User: What surface does this nanobody cover on TsaE, the tRNA threonylcarbamoyladenosine biosynthesis protein from Bacillota?

Target sequence: MIKIISNSEKETFDIGVQIGKTLKPNDIVACFGQLGSGKTVLTKGIASAFNINTVNSPTFTLLNEYKGSIDIYHFDAYRITQGDWFSCGFDEYLFNDGICIIEWAENIQDVLPDGAIKVTISECGTGDYNSRQIAIEGATL

Starting nanobody: QVQLQESGGGLVQAGGSLRLSCAASGSDVSKHIVTWYRQAPGKQREWVATMYPSGYTQYASSVEGRFTLSRDNAKNTVYLQMNSLKPEDTAVYYCNLKTRSGNYWGQGTQVTVSS

The two are predicted to dock like this:
């Protein structure tokens, strides 16, 4: 478990870049945290490590695919159940030579494969609205 | 080389039972995600059931309560017990093994449920 304090969107992005540099094909990044916590900023950082700078939230599409050094499959699980995950065919993207990044992974946490990198973004609780704790499980930076 | 062989399909009357087997070589089924899919003629492949290395299982709503996954580690085999079969269960059933190195598929086994 690695815990890092981020004091800005830039720092959150830079932490995403460091995570991205550790990733290999078939790695899975599961992001946890409340609305506005910085999950999409983190994802932009991760994707930039693969020369992908066009990341948009897949809230309405549920899945965006980005082509880069390695393909990235970017999911938003906010509106889906674990049953929807399977019925939409999203499980078929796992272990298919790309990297999966899953926002709102809370909604599918019981069906995440073992060895998924878990990233939790939370408020620090000090009244500083720009500060976040980023907890990373399953990767070393 | 990872290989999967499905067996146990056949013709059965509605209300009957079959047990499908997915025997693996070149990989340990107990350490990977094993999924059964099925495909009826002219239809898209449909998810049926998944077993995780922990033994956690999940089933499609259309089969829950009728189908049961199990595993025999000594035989390196995953089973799908299919009870109370319906004509709608008629399909080719495919076993899939998801590993860190990739996805592997068997050749499929035909299940036909007559009314």
């Amino acid at each position: 478990m690695i815990k890092i304090i981020s004091n800005s969107e830039k720092e959150t992005f830079d932490i995403g870049v460091q995570i991205g540099k550790t990733l290999k094909p078939n790695d899975i990044v599961a992001c946890f945290g409340q609305l506005g916590s910085g999950k999409t900023v983190l994802t932009k950082g991760i994707a930039s490590a693969f020369n992908i700078n066009t990341v948009n939230s897949p809230t309405f599409t549920l899945l965006n695919e980005y082509k880069g050094s390695i393909d990235i499959y970017h999911f938003d699980a906010y509106r889906i159940t674990q049953g929807d995950w399977f019925s939409c065919g999203f499980d078929e993207y796992l272990f298919n030579d790309g990297i999966c990044i899953i926002e709102w992974a809370e909604n599918i946490q019981d069906v995440l494969p073992d060895g998924a990198i878990k990233v939790t973004i939370s408020e620090c609780g000090t009244g500083d609205y720009n500060s976040r704790q980023i907890a990373i499980e399953g990767a070393t930076l | 080389q990872v290989q999967l062989q499905e067996s146990g399909g056949g013709l059965v009357q509605a209300g009957g039972s079959l047990r499908l087997s997915c025997a693996a070589s070149g990989s340990d089924v107990s350490k990977h995600i094993v999924t059964w899919y099925r495909q009826a003629p002219g239809k898209q492949r449909e998810w049926v059931a998944t077993m995780y290395p922990s033994g956690y299982t999940q089933y499609a709503s259309s089969v829950e309560g009728r189908f049961t996954l199990s595993r025999d580690n000594a035989k390196n085999t995953v089973y799908l017990q299919m009870n109370s079969l319906k004509p709608e269960d008629t399909a080719v059933y495919y076993c899939n093994l998801k590993t860190r190195s990739g996805n592997y598929w068997g050749q499929g086994t035909q299940v036909t449920v007559s009314s």

Model: It covers a patch of helix and loop where the target's hydrophobic F86, F95, V111 and P113 lie among the acidic D91, E92 and D110, with N26 at one edge. Numbering is sequential along each chain. Structures and outcomes alike come from computation, not from experiment.

User: The first trial is Y52D/S101K, in the binder's CDR2 and CDR3. How does it fare?

Model: It is predicted to be highly damaging. The binder's Y52 rests against the target's V111 and hydrogen bonds to its backbone, while S101 only grazes the target's N26. Aspartate may suit that hydrophobic spot poorly, but the variant has no reliable modelled placement, and the mutations cannot be separated. The starting design remains the incumbent, the best so far.

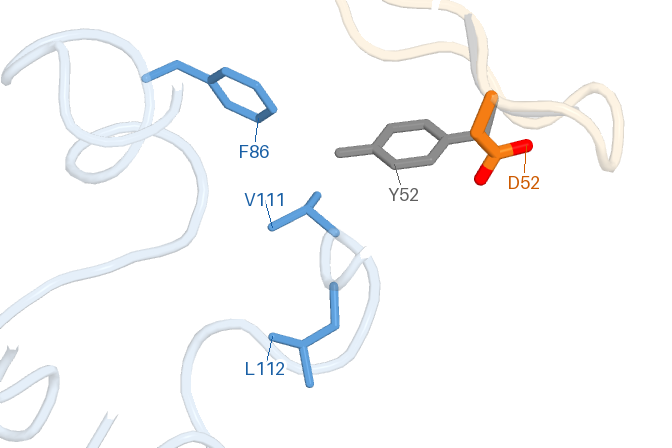
Y52D laid onto the earlier design's pose near F86, V111 and L112, with the old side chain gray, the new one orange and target residues blue. Each close-up shows one of several predicted models, with close polar atoms joined by dashes; some don't hold up in repeat predictions, and the text doesn't count them.

User: What about K98A in CDR3?

Model: Computed binding goes down sharply. The binder's K98 forms a salt bridge with the target's D91 and leans on F95. Alanine has neither the charge nor the reach, and no convincing complex emerges. In this setting, the lysine may supply needed positive charge beside the acidic helix.

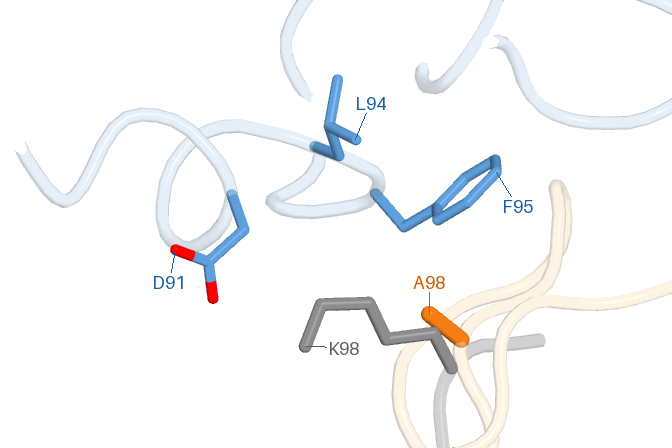
K98A with the target's D91, L94 and F95.

User: And N103R, further along that loop?

Model: It is predicted to be tolerated, with no real change, so the incumbent stays. Asparagine hydrogen bonds to the target's backbone at L94 and F95. Arginine keeps those bonds, adds one to the backbone of E92 and lies against F95.

Elsewhere, the binder's S54 gains contact with the target's D110, and Y56 with Q82. However, the binder's Y37 loses its bond to D91, R45 its salt bridge with E92, and Y52 its bond to V111. The gains and losses seem to cancel.

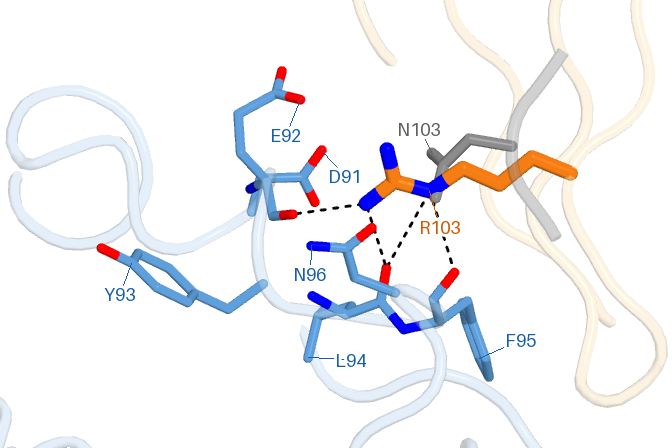
N103R beside the target's D91 through N96.

User: What does Y52M/Q58G do in CDR2?

Model: The pair scores below the incumbent. Methionine cannot reproduce the tyrosine's hydrogen bond to the target's V111, and glycine removes the side chain with which Q58 touches the target's F86. Either could contribute, but the variant's placement is too uncertain to say.

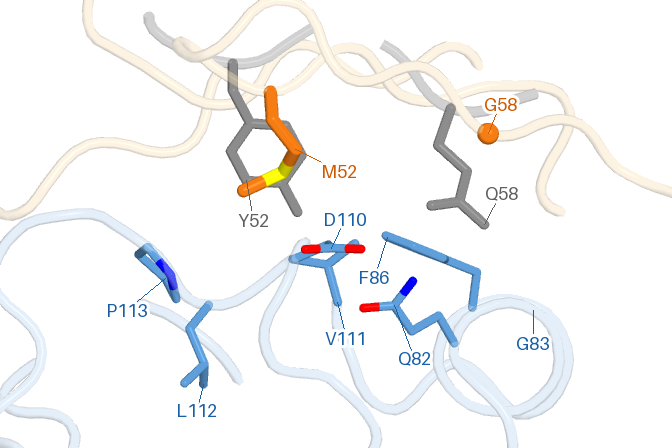
Y52M/Q58G with target residues including F86, D110 and V111.

User: How about R100V in CDR3?

Model: That is expected to be a much weaker binder. R100 hydrogen bonds to the target's N26 through its own backbone, which valine could also do, so that contact does not explain the loss. With no dependable pose, lost positive charge or an altered loop shape are only possibilities.

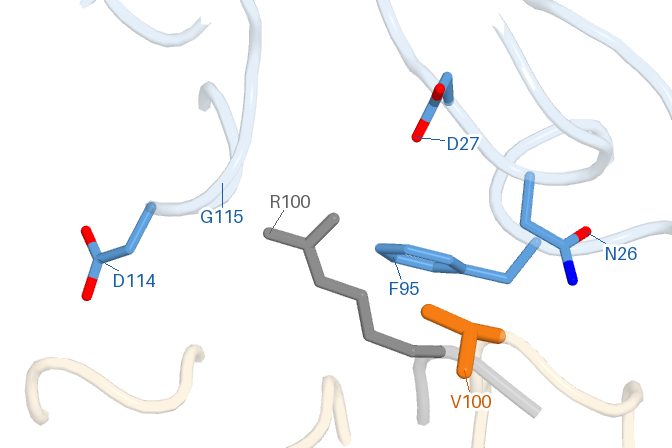
R100V near the target's N26, D27, F95, D114 and G115.

User: What happens with I33W in CDR1?

Model: It is computed to be strongly unfavorable. The binder's I33 sits against the target's P113, a natural pairing of nonpolar surfaces. Tryptophan may be too bulky for the space, although the variant does not settle into a position that could confirm this.

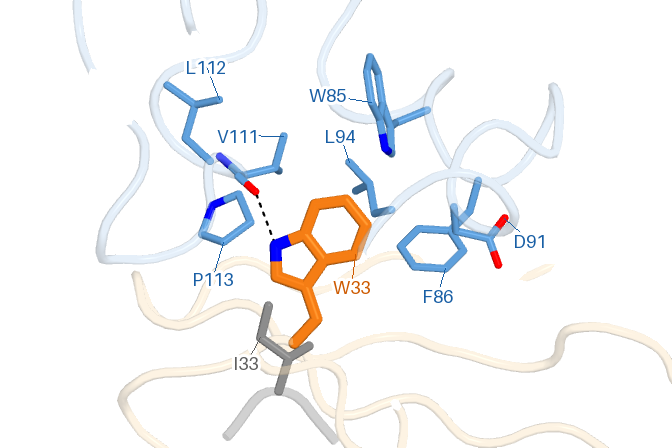
I33W amid target residues including F86, V111 and P113.

User: And N103D?

Model: It scores far below the incumbent, with no trustworthy pose. The asparagine amide can donate hydrogen bonds to the target's backbone at L94 and F95, as arginine can. Aspartate cannot, and it brings negative charge near the target's E92, which plausibly accounts for the difference.

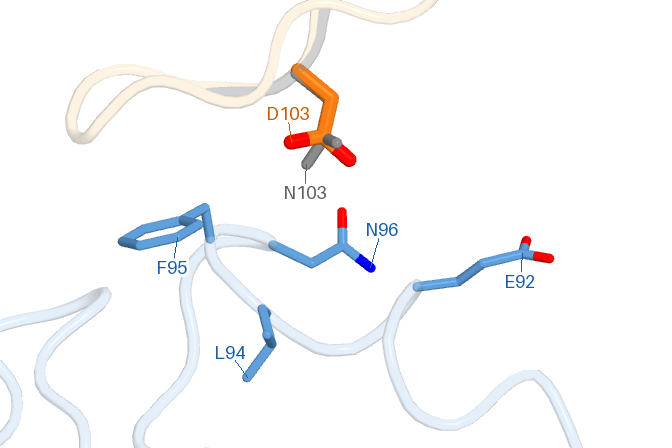
N103D laid onto the earlier design's pose beside the target's E92, L94, F95 and N96.

User: What does Q58Y do?

Model: It is predicted to be advantageous and becomes the incumbent. Glutamine lies against the target's F86, whereas tyrosine reaches both F86 and V111. Its broad ring probably covers this hydrophobic surface more fully. The binder's R100 also gains a hydrogen bond to the backbone of the target's G115.

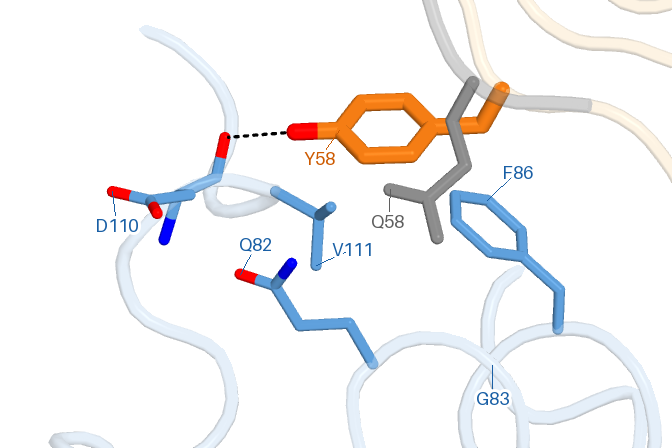
Q58Y with the target's Q82, G83, F86, D110 and V111.

User: With Y58 in place, what about I33V/Y52F?

Model: Computed binding goes down steeply, and the complex is no longer modelled with confidence. Valine shortens the side chain that meets the target's P113. Phenylalanine keeps the ring that now touches the target's F86 and V111, but lacks the hydroxyl for bonding to the V111 backbone. Both mutations are conservative, and neither can be singled out.

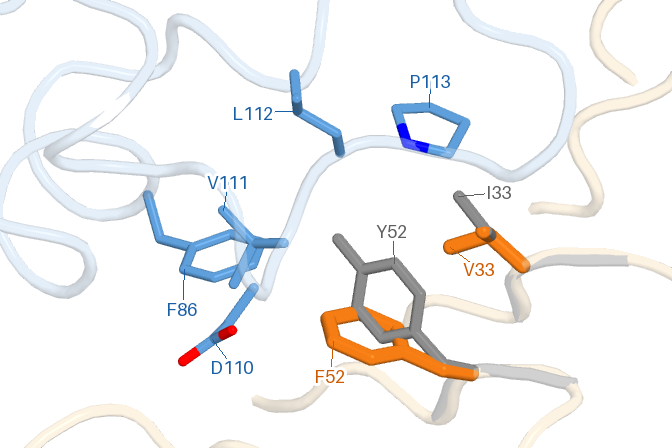
I33V/Y52F laid onto the earlier design's pose near the target's F86, V111 and P113.

User: And P53L/K98R, in CDR2 and CDR3?

Model: This pair is predicted to be severely damaging and yields no credible placement. The binder's P53 has no consistent target contact, though proline may shape CDR2. K98 pairs with the target's D91 and lies along L94 and F95, where arginine would keep the charge but add bulk. Either loop shape or crowding could be responsible.

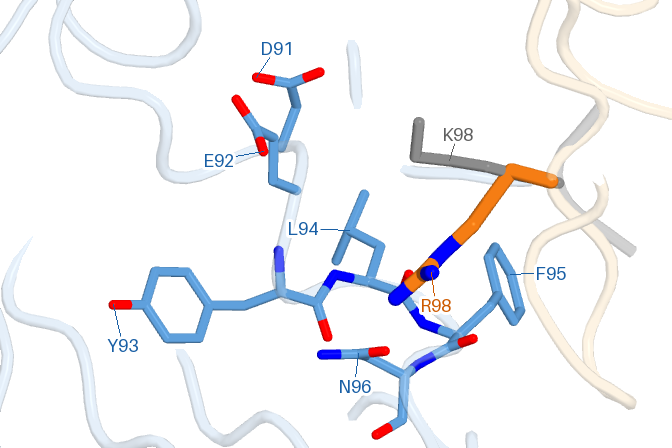
K98R laid onto the earlier design's pose beside the target's D91 through N96.

User: How does T99N/N103R fare in CDR3?

Model: It is expected to be a stronger binder and takes over as the incumbent. Position 99 only brushes the target's F95, before and after. At 103, arginine gives up the asparagine's bond to the target's L94 backbone and lies against N96 as well as F95. That wider contact may help, but N103R alone was neutral on the starting design, so neither mutation can take the credit.

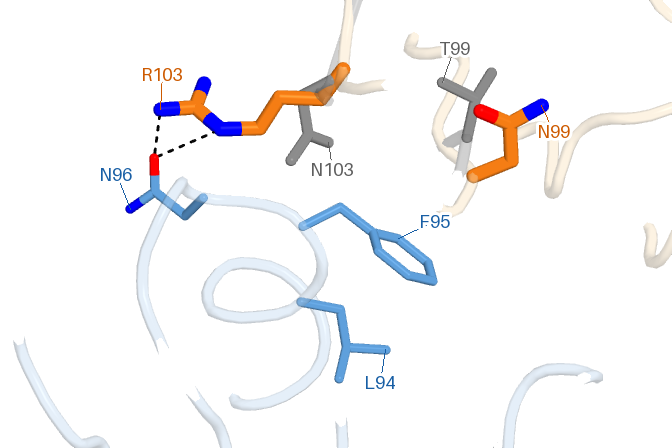
T99N/N103R with the target's L94, F95 and N96.

User: What about T35S, at the end of CDR1?

Model: It is computed to be unfavorable. Threonine and serine both make only glancing contact with the target's D91, so the contacts offer no explanation. The lost methyl group might support nearby binder side chains.

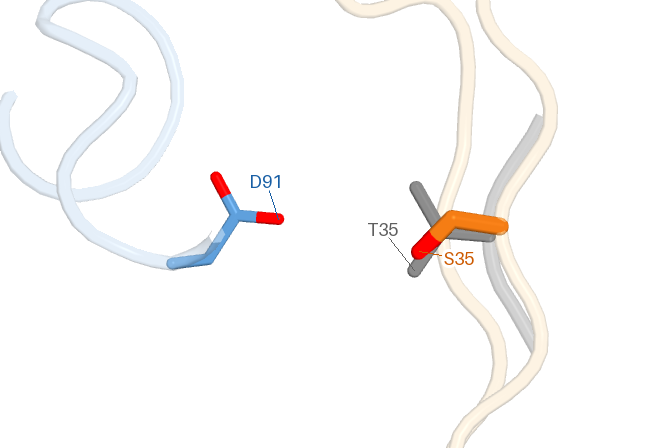
T35S near the target's D91.

User: What does K98A do on the present incumbent?

Model: This time computed binding goes up, making it the new incumbent. Alanine loses the salt bridge with the target's D91 and the contact with L94, but still touches F95. Meanwhile the binder's R103 gives up its packing against F95 and N96, hydrogen bonds to the backbone of D91 and settles against E92.

The same mutation was highly damaging before Q58Y/T99N/N103R. A reasonable inference is that R103 now supplies positive charge beside the acidic helix and benefits from the room the lysine leaves, whereas N103 could not fill that role.

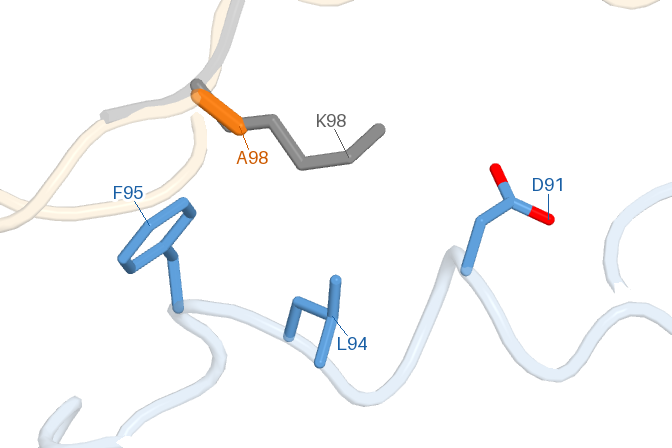
K98A beside the target's D91, L94 and F95.

User: And Y52V/N99W, in CDR2 and CDR3?

Model: It scores far below the incumbent. Valine still touches the target's V111 but loses the backbone hydrogen bond, and tryptophan merely skims the target's F95 and D114.

The binder also shifts. Its I33 meets the target's V111, Y58 meets Q82, and R100 bonds backbone to backbone with D114. In exchange, Y58 loses a hydrogen bond to the D110 backbone, and R100 loses both its bond to N26 and a salt bridge with D27. This looks like a poor trade, though either mutation could cause it.

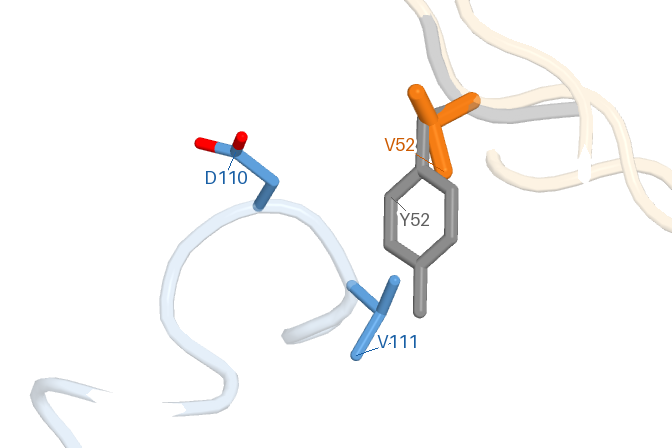
Y52V near the target's D110 and V111, with the old binder laid onto the new pose.

User: What does Y52G do by itself?

Model: It is predicted to be tolerated, about level with the incumbent, which stays. Glycine gives up the tyrosine's packing and hydrogen bond at the target's V111. The binder also loses the contacts of I33 with P113, Y37 with D91 and Y58 with the D110 backbone.

Apparently compensating, the binder's Y37 bonds to the target's E92, W47 meets S87 and Y56 meets F86. The tyrosine at 52 is therefore dispensable here, and its loss alone need not explain the earlier paired results.

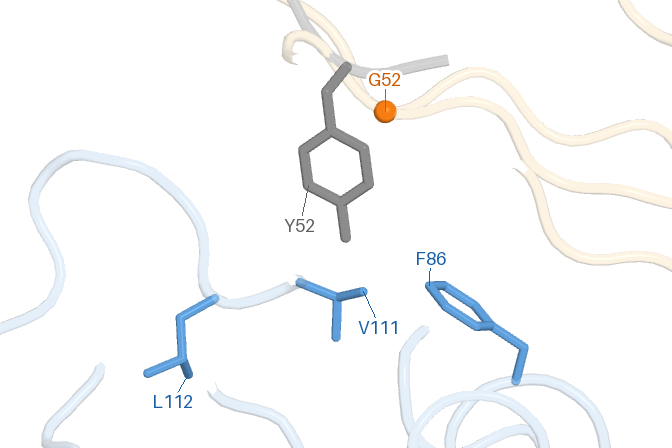
Y52G with the target's F86, V111 and L112.

User: How about Y58D?

Model: That is expected to be a far weaker binder. Tyrosine covers the target's F86 and V111 and hydrogen bonds to the D110 backbone, while aspartate hardly reaches Q82 and F86. The binder's Y56 picks up contact with V111, seemingly without making up the loss. A short, charged side chain probably leaves this hydrophobic surface poorly covered.

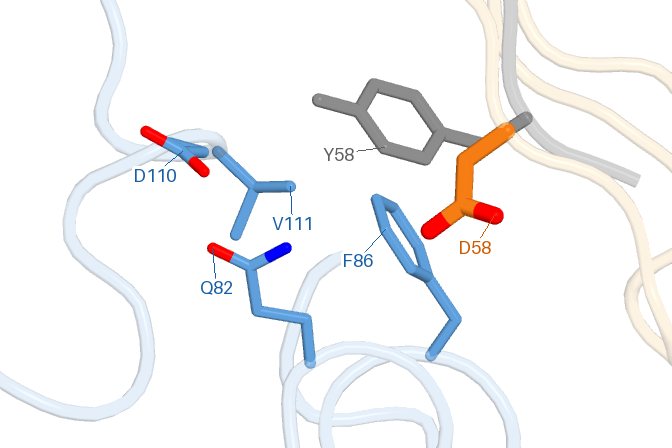
Y58D with the target's Q82, F86, D110 and V111.

User: And G102H in CDR3?

Model: It is computed to be very unfavorable, and no reliable complex forms in the model. The binder's G102 makes only faint contact with the target's N26 and F95. Histidine may crowd them, or the loop may need a backbone turn that glycine makes more easily.

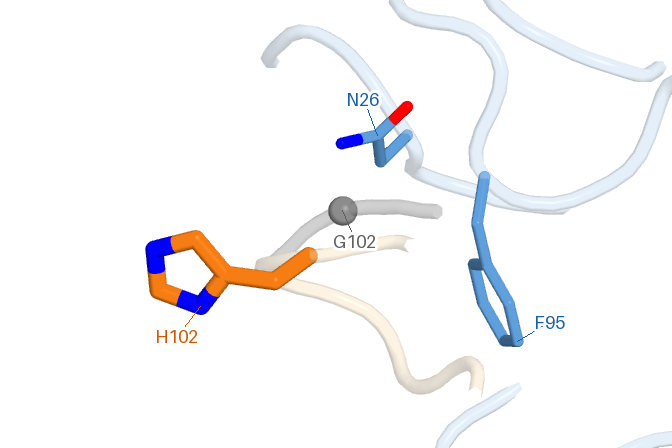
G102H near the target's N26 and F95.

User: What happens with T50E in CDR2?

Model: Computed binding goes down a long way. The binder's T50 nestles against the target's F86. Glutamate would put a longer, negative side chain against that ring and near the target's D91, a likely mismatch, though the variant's position is unresolved.

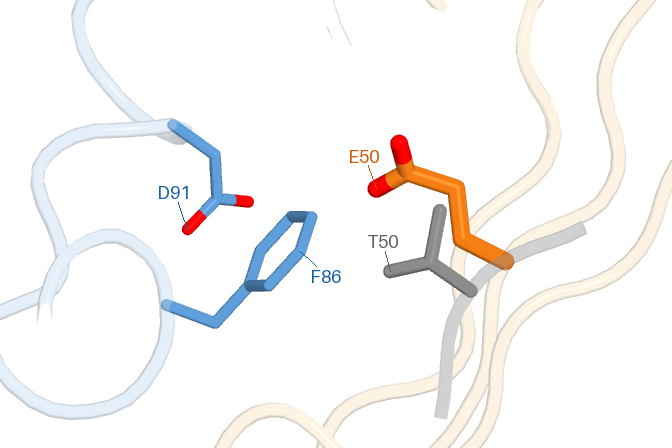
T50E with the target's F86 and D91.

User: Which design comes out best, and what does this target want from a binder?

Model: The best carries Q58Y/K98A/T99N/N103R. It is predicted to bind far better than the start, with a confidently modelled interface.

Final nanobody: QVQLQESGGGLVQAGGSLRLSCAASGSDVSKHIVTWYRQAPGKQREWVATMYPSGYTYYASSVEGRFTLSRDNAKNTVYLQMNSLKPEDTAVYYCNLANRSGRYWGQGTQVTVSS

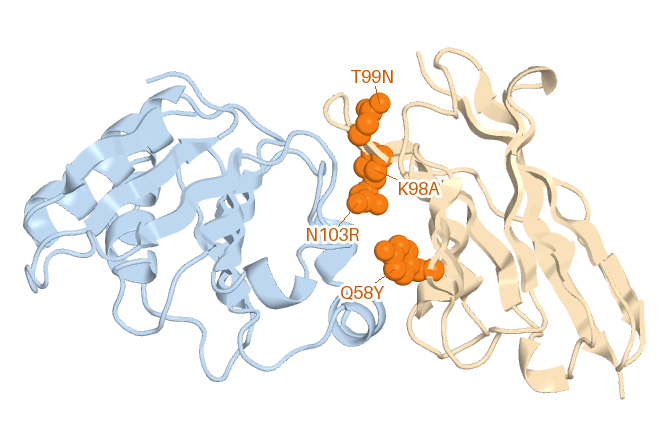
The final complex, with the target pale blue, the binder pale orange and side chains that differ from the start as orange spheres.

The predictions favor uncharged cover for the target's hydrophobic surface. The binder's W47, T50 and aromatic Y58 gather around F86, Y58 also reaches V111, and the moderately sized I33 meets P113. Y52 contacts V111, but glycine is tolerated there.

Along the target's acidic parts, they favor positive charges and hydrogen bond donors. The binder's Y37 bonds to D91, R45 pairs with E92, and R100 pairs with D27 while its backbone bonds to N26. R103 bonds to the target's backbone at D91, E92, L94 and F95. A small alanine at 98 is preferred in the design carrying R103, while the starting design needs its lysine.

They favor keeping T35 and R100, and avoiding acidic side chains at binder positions 50, 58 and 103, tryptophan at 33 and histidine at 102.